# Shaping an antibody Fv against a beta/gamma crystallin domain

The target is a Streptomyces killer toxin-like beta/gamma crystallin domain-containing protein from Streptosporangiaceae.

Target sequence: MAAAALAVGAGVTVLPAAPAWAANSECTVQNFWTTCSTGNLSAVNGWIEVTTFESYIGNPLCDASEIRWKVVDATNGHVVGRGTGATNRWRISGLTNSYYGRLDNCPRMTIRIHNS

Starting Fv, numbered sequentially along each chain: VH: DVQLQESGPSLVKPSQTLSLTCSVTGDSISSNLWSWIRKFPGNRLEYMGYVNFNGRSSYNPSLKSRISITRDTSKNQYYLDLNSVTTEDTATYYCANGPLEYWGQGTLVTVSA VL: DIVLTQSPATLSVTPGNSVSLSCRASQSVSNELHWYQQKSHESPRLLIKAASTLMSGIPSRFSGSGSGTDFTLSINSVETEDFGMYFCQQSYGDHMTFGGGTKLEIK

Every structure and binding outcome here is computed, and nothing has been measured.

## The loops around target Phe32

In round 1, does the variant with light-chain p.Glu32Asp, p.Ser91Leu and p.Tyr92Lys gain or lose predicted affinity? It gains, and becomes the template. Leu91 offers target Phe32 more hydrophobic surface than serine, while heavy-chain Leu33 shifts from target Leu61 onto Phe32, Trp33 and Thr34. This packing may outweigh the lost bonds from light-chain positions 32, 91 and 92 to target Arg108 and Asn31.

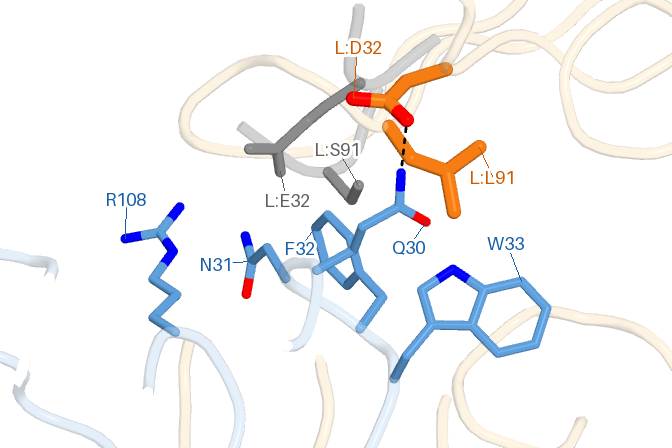
Light-chain p.Ser91Leu and p.Glu32Asp near target Gln30, Phe32 and Arg108, with old side chains gray, new ones orange and target residues blue. These views use one predicted model apiece and draw its polar contacts as dashes; only those that persist from model to model count as bonds in the text.

Is round 2's variant, heavy-chain p.Asn54Glu with light-chain p.Leu91Phe and p.Gly93Ser, predicted to bind more strongly or weakly than the template? More weakly. Asn54 hydrogen-bonds to target Glu66 and the Leu61 backbone, whereas Glu54 loses both bonds and brings like charges together. Repulsion is a plausible cause, despite Phe91's added contact with target Asn31.

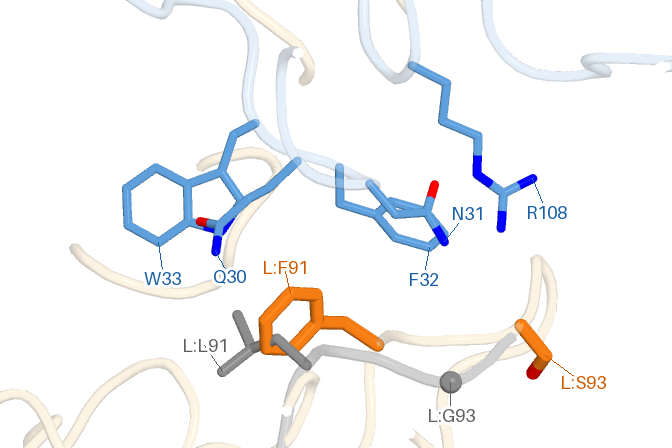
Light-chain p.Leu91Phe and p.Gly93Ser near target Asn31, Phe32 and Arg108.

If round 3 makes heavy-chain p.Leu33Tyr and p.Tyr50Arg with light-chain p.Leu91Met, do we lose predicted affinity? No, it holds, and the template stays. All three replacements still cover target Phe32. New hydrogen bonds to the target backbone may offset the one lost between light-chain Asp32 and target Gln30.

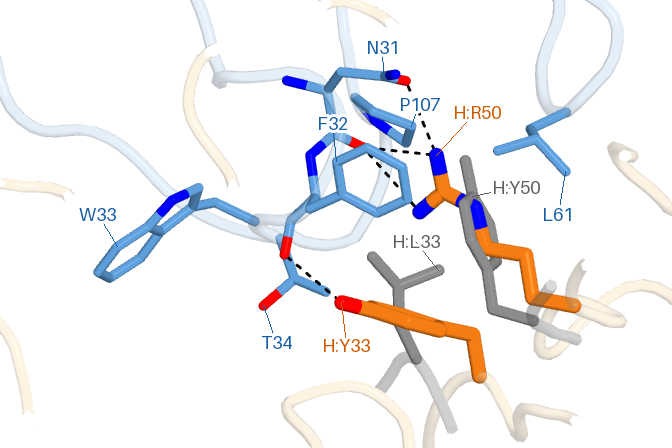
Heavy-chain p.Leu33Tyr and p.Tyr50Arg near target Asn31, Phe32 and Leu61.

In round 4, does heavy-chain p.Pro99Leu with light-chain p.Asp94Tyr and p.Met96Ile raise or lower predicted affinity? It lowers it sharply. In the template, Pro99 rests on target Trp33 and Met96 on target Phe32. The variant cannot be placed reliably, but losing proline's rigid ring may disturb CDR-H3.

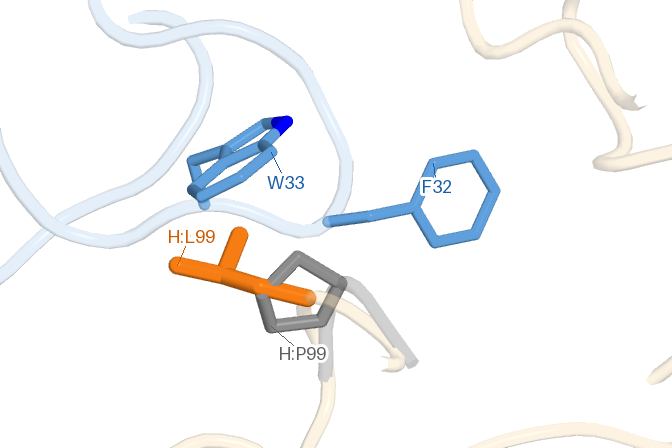
Heavy-chain p.Pro99Leu, overlaid on the template's pose, near target Phe32 and Trp33.

Is round 5's light-chain p.Asp94Tyr and p.Met96Gln variant a stronger or weaker predicted binder? Weaker. Tyr94 reaches target Asn59 and Pro60, and Gln96 keeps methionine's contact with target Phe32. The cost may lie elsewhere: heavy-chain Leu33 leaves target Trp33, and heavy-chain Tyr47 leaves target Phe32.

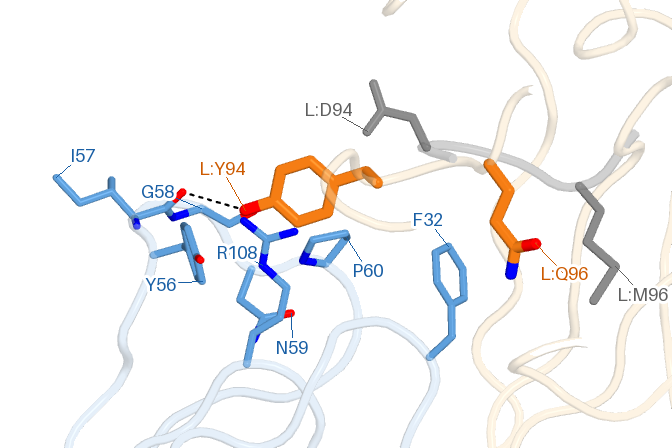
Light-chain p.Asp94Tyr and p.Met96Gln near target Phe32, Asn59 and Pro60.

## CDR1 loops and their neighbors

If round 6 makes heavy-chain p.Asn32Leu and light-chain p.Asp32Tyr, does predicted affinity fall? Yes. In the template, Asn32 only grazes target Thr34, while Asp32 hydrogen-bonds to target Gln30. A bulky ring may suit that polar spot poorly, though no dependable pose confirms it.

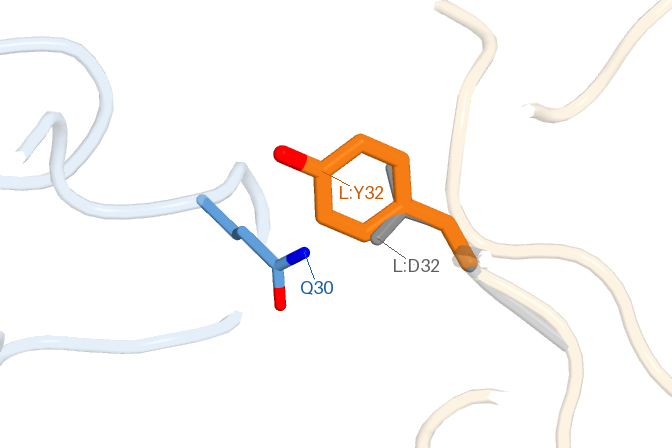
Light-chain p.Asp32Tyr, overlaid on the template's pose, near target Gln30.

In round 7, do heavy-chain p.Gly98His and light-chain p.Asp94Met gain or lose predicted affinity? They lose it. Both original residues skim target Phe32, and the variant's placement is uncertain. Histidine could crowd the site or restrict a backbone shape that glycine allows.

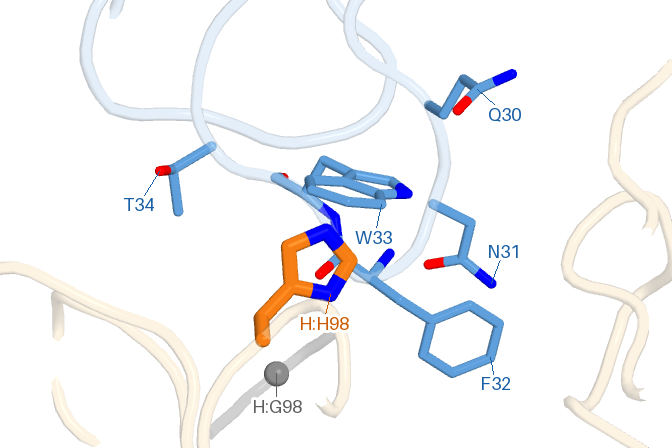
Heavy-chain p.Gly98His, overlaid on the template's pose, near target Phe32 and Trp33.

Is round 8's variant, heavy-chain p.Leu33Tyr and p.Phe53Leu with light-chain p.Asp94Phe, predicted to be stronger or weaker? Weaker, again without a trustworthy pose. Tyr33 was tolerated in round 3, so one suspect is the loss of Phe53, whose ring covers target Cys62, Glu66, Asn105 and Cys106.

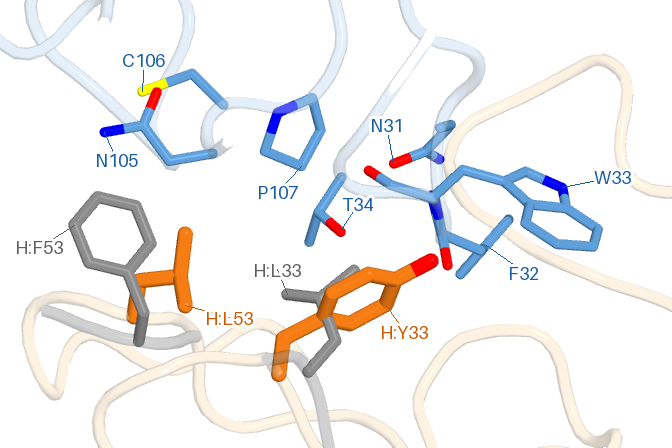
Heavy-chain p.Leu33Tyr and p.Phe53Leu, overlaid on the template's pose, near target Phe32, Asn105 and Cys106.

## The heavy chain between target Phe32 and Leu61

If round 9 makes heavy-chain p.Tyr50Ile and p.Arg56Thr, do we lose predicted affinity? No, we gain it, and this becomes the template. Ile50 keeps the hydrophobic contacts with target Phe32 and Leu61 but drops a hydrogen bond to Asn31. Thr56 gives up salt bridges to target Asp63 and Glu66. The smaller side chains may let the Fv settle differently, since light-chain Lys92 and Gly93 now bond to target Arg108, and light-chain Asp94 to target Tyr56.

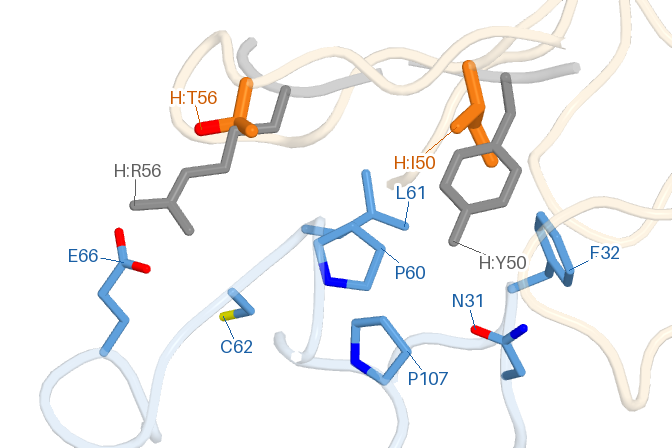
Heavy-chain p.Tyr50Ile and p.Arg56Thr near target Phe32, Leu61 and Glu66.

In round 10, do heavy-chain p.Ile50Tyr and p.Pro99Ala raise or lower predicted affinity? They lower it greatly, leaving no reliable pose. Tyr50 reverses part of the last gain, while Ala99 removes a ring lying against target Phe32 and Trp33. As in round 4, proline's loss is suspect but not isolated.

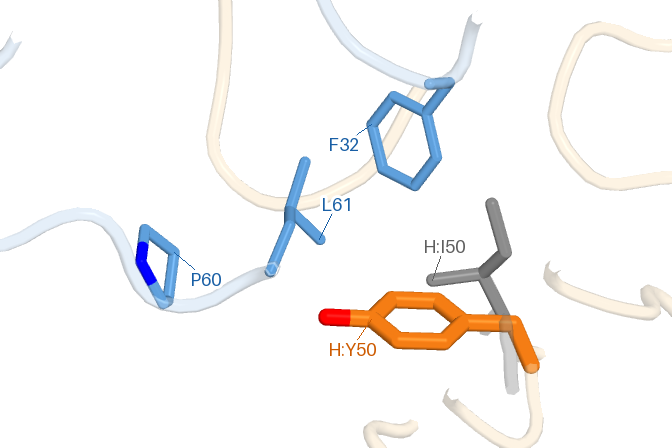
Heavy-chain p.Ile50Tyr near target Phe32, Pro60 and Leu61.

Is round 11's variant, heavy-chain p.Leu33Ile with light-chain p.Asp32Tyr, a stronger or weaker predicted binder? Much weaker, and its position is unresolved. Leu33 fits among target Phe32, Thr34, Leu61 and Pro107, where isoleucine's earlier branch might be awkward. However, Tyr32 also accompanied round 6's decline.

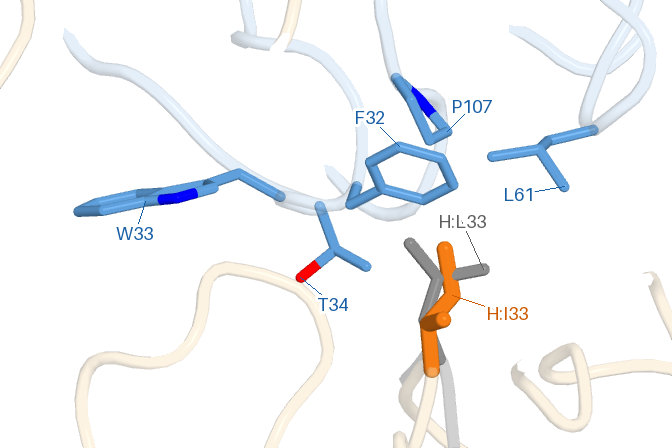
Heavy-chain p.Leu33Ile near target Phe32, Thr34, Leu61 and Pro107.

## Around target Pro60 and Trp33

If round 12 makes heavy-chain p.Thr56Ile and light-chain p.Asp94Trp, does predicted affinity drop? No, it is about level, and the template stays. Position 56 remains peripheral. Trp94 trades aspartate's bonds to target Tyr56 and Arg108 for packing on Asn59 and Pro60. Light-chain Asp32 picks up a salt bridge to target Arg108, which may help balance the exchange.

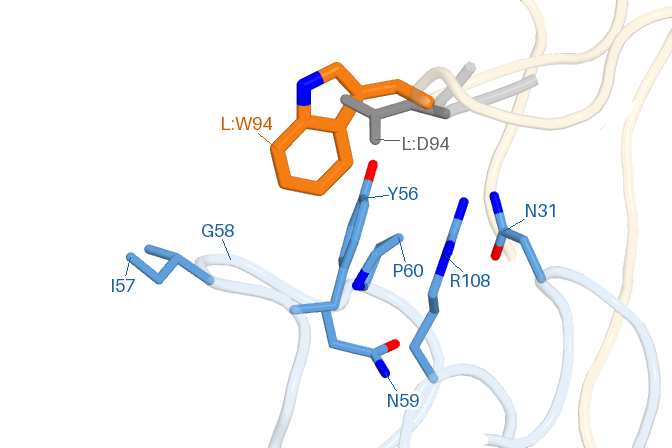
Light-chain p.Asp94Trp near target Tyr56, Asn59, Pro60 and Arg108.

In round 13, do heavy-chain p.Ser31Thr, p.Gly98Asn and p.Glu101Pro gain or lose predicted affinity? They lose it. Positions 31 and 98 add no firm contact, and Pro101 forfeits glutamate's packing on target Trp33. Light-chain hydrogen bonds to target Arg108 and Tyr56 also vanish, suggesting that a reshaped CDR-H3 shifts the Fv.

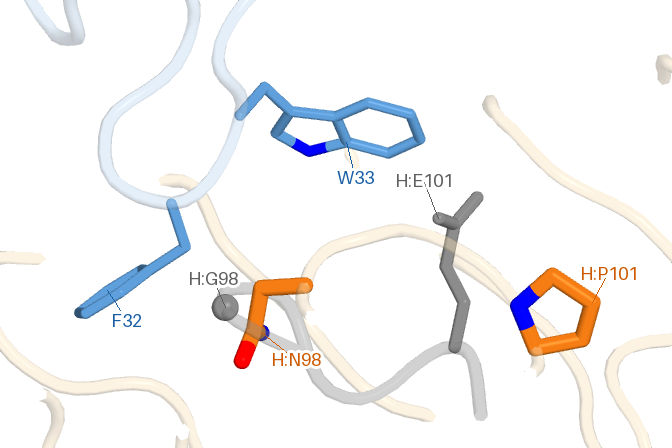
Heavy-chain p.Gly98Asn and p.Glu101Pro near target Phe32 and Trp33.

Is round 14's variant, heavy-chain p.Asn54Ser with light-chain p.Asp94Tyr, predicted to be stronger or weaker? Stronger, and it becomes the template. Both positions surrender polar bonds, but Tyr94 spreads across target Asn31, Asn59, Pro60 and Leu61, and light-chain His34 and Leu46 meet target Trp33. Tyr94 covered less in round 5's weaker variant, so its value probably depends on the surrounding residues.

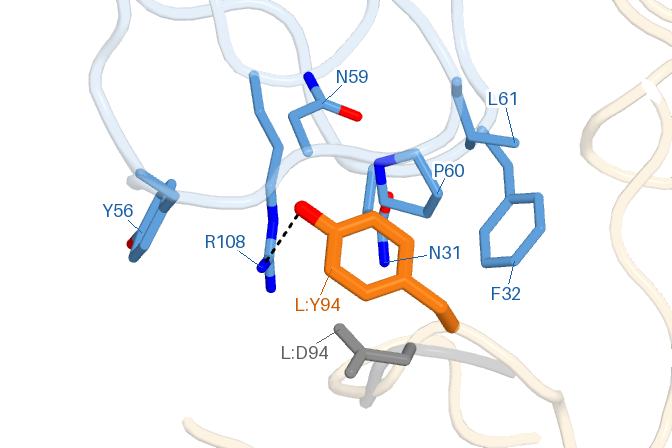
Light-chain p.Asp94Tyr near target Asn31, Asn59, Pro60 and Leu61.

If round 15 makes light-chain p.His34Tyr, p.Lys92Tyr and p.Met96Gln, do we lose predicted affinity? No, we gain it, and all three enter the template. Each keeps its predecessor's contacts: Tyr34 with target Trp33, Tyr92's backbone with target Asn31 and Arg108, and Gln96 with target Phe32. Heavy-chain Ser54 gains a hydrogen bond to target Glu66, but the contacts do not clearly explain the improvement.

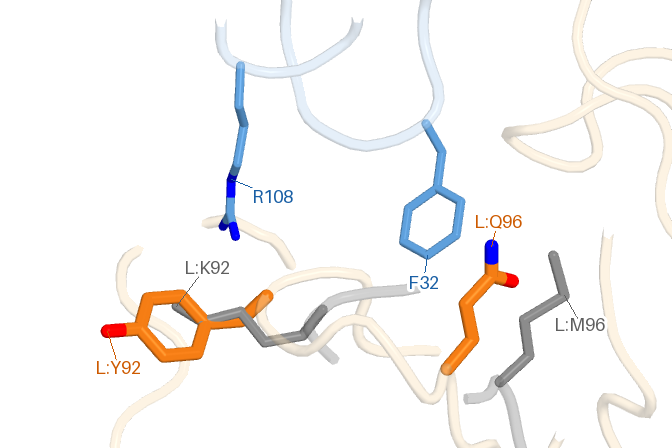
Light-chain p.Lys92Tyr and p.Met96Gln near target Phe32 and Arg108.

## Heavy-chain position 53 and light-chain position 94

In round 16, does heavy-chain p.Phe53Gln with light-chain p.Tyr94Gln and p.Gln96Phe raise or lower predicted affinity? It lowers it steeply, and no convincing pose emerges. Flexible glutamines probably cannot replace the broad packing of the two rings, and Phe96 might crowd target Phe32.

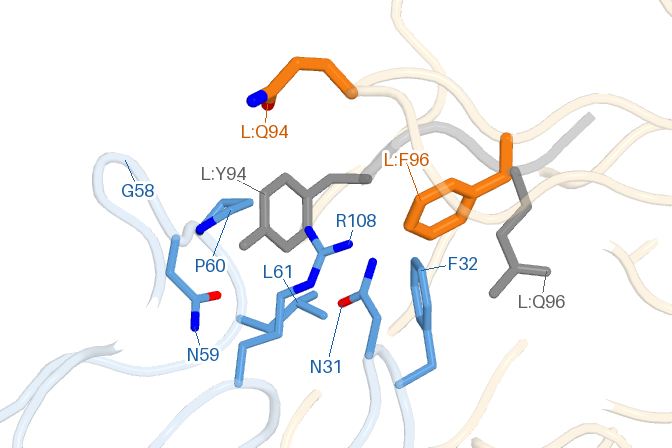
Light-chain p.Tyr94Gln and p.Gln96Phe, overlaid on the template's pose, near target Phe32, Pro60 and Arg108.

Is round 17's variant, heavy-chain p.Phe53His and p.Glu101Met with light-chain p.Tyr94Thr, a stronger or weaker predicted binder? Weaker. Met101 still touches target Trp33, but His53 retains only target Asn105 and Thr94 only target Pro60. His53's new hydrogen bond apparently cannot repay the lost packing.

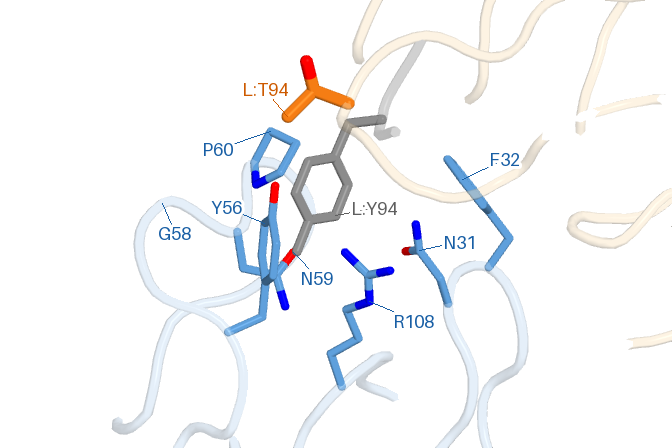
Light-chain p.Tyr94Thr near target Asn31, Asn59, Pro60 and Arg108.

## What the target wants

Round 15's design is the best overall, predicted to bind far better than the start, with moderate confidence in its interface. It carries heavy-chain p.Tyr50Ile, p.Asn54Ser and p.Arg56Thr, plus light-chain p.Glu32Asp, p.His34Tyr, p.Ser91Leu, p.Asp94Tyr and p.Met96Gln.

Its sequence: VH: DVQLQESGPSLVKPSQTLSLTCSVTGDSISSNLWSWIRKFPGNRLEYMGIVNFSGTSSYNPSLKSRISITRDTSKNQYYLDLNSVTTEDTATYYCANGPLEYWGQGTLVTVSA VL: DIVLTQSPATLSVTPGNSVSLSCRASQSVSNDLYWYQQKSHESPRLLIKAASTLMSGIPSRFSGSGSGTDFTLSINSVETEDFGMYFCQQLYGYHQTFGGGTKLEIK

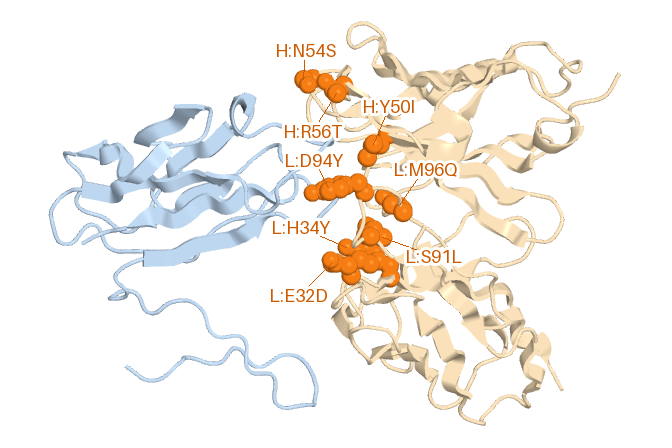
The final complex, with the target pale blue, the binder pale orange and side chains that differ from the start as orange spheres.

The predictions favor enclosing target Phe32 with mostly aliphatic side chains: heavy-chain Leu33, Ile50 and Pro99, and light-chain Leu91, joined by light-chain Gln96. Target Trp33 is covered by heavy-chain Pro99 and Glu101 and light-chain Tyr34 and Lys49.

They also favor two flanking aromatic rings, heavy-chain Phe53 against target Cys62 and Cys106, and light-chain Tyr94 along target Asn59 to Leu61. Polar support comes from light-chain Asp32 and the CDR-L3 backbone facing target Arg108 and Asn31, and from small, neutral heavy-chain Ser54 facing target Glu66.

They disfavor an acid at heavy-chain position 54, tyrosine at light-chain position 32, and replacing heavy-chain Phe53, Gly98 or Pro99. Because mutations always came in groups, each of these preferences remains an inference.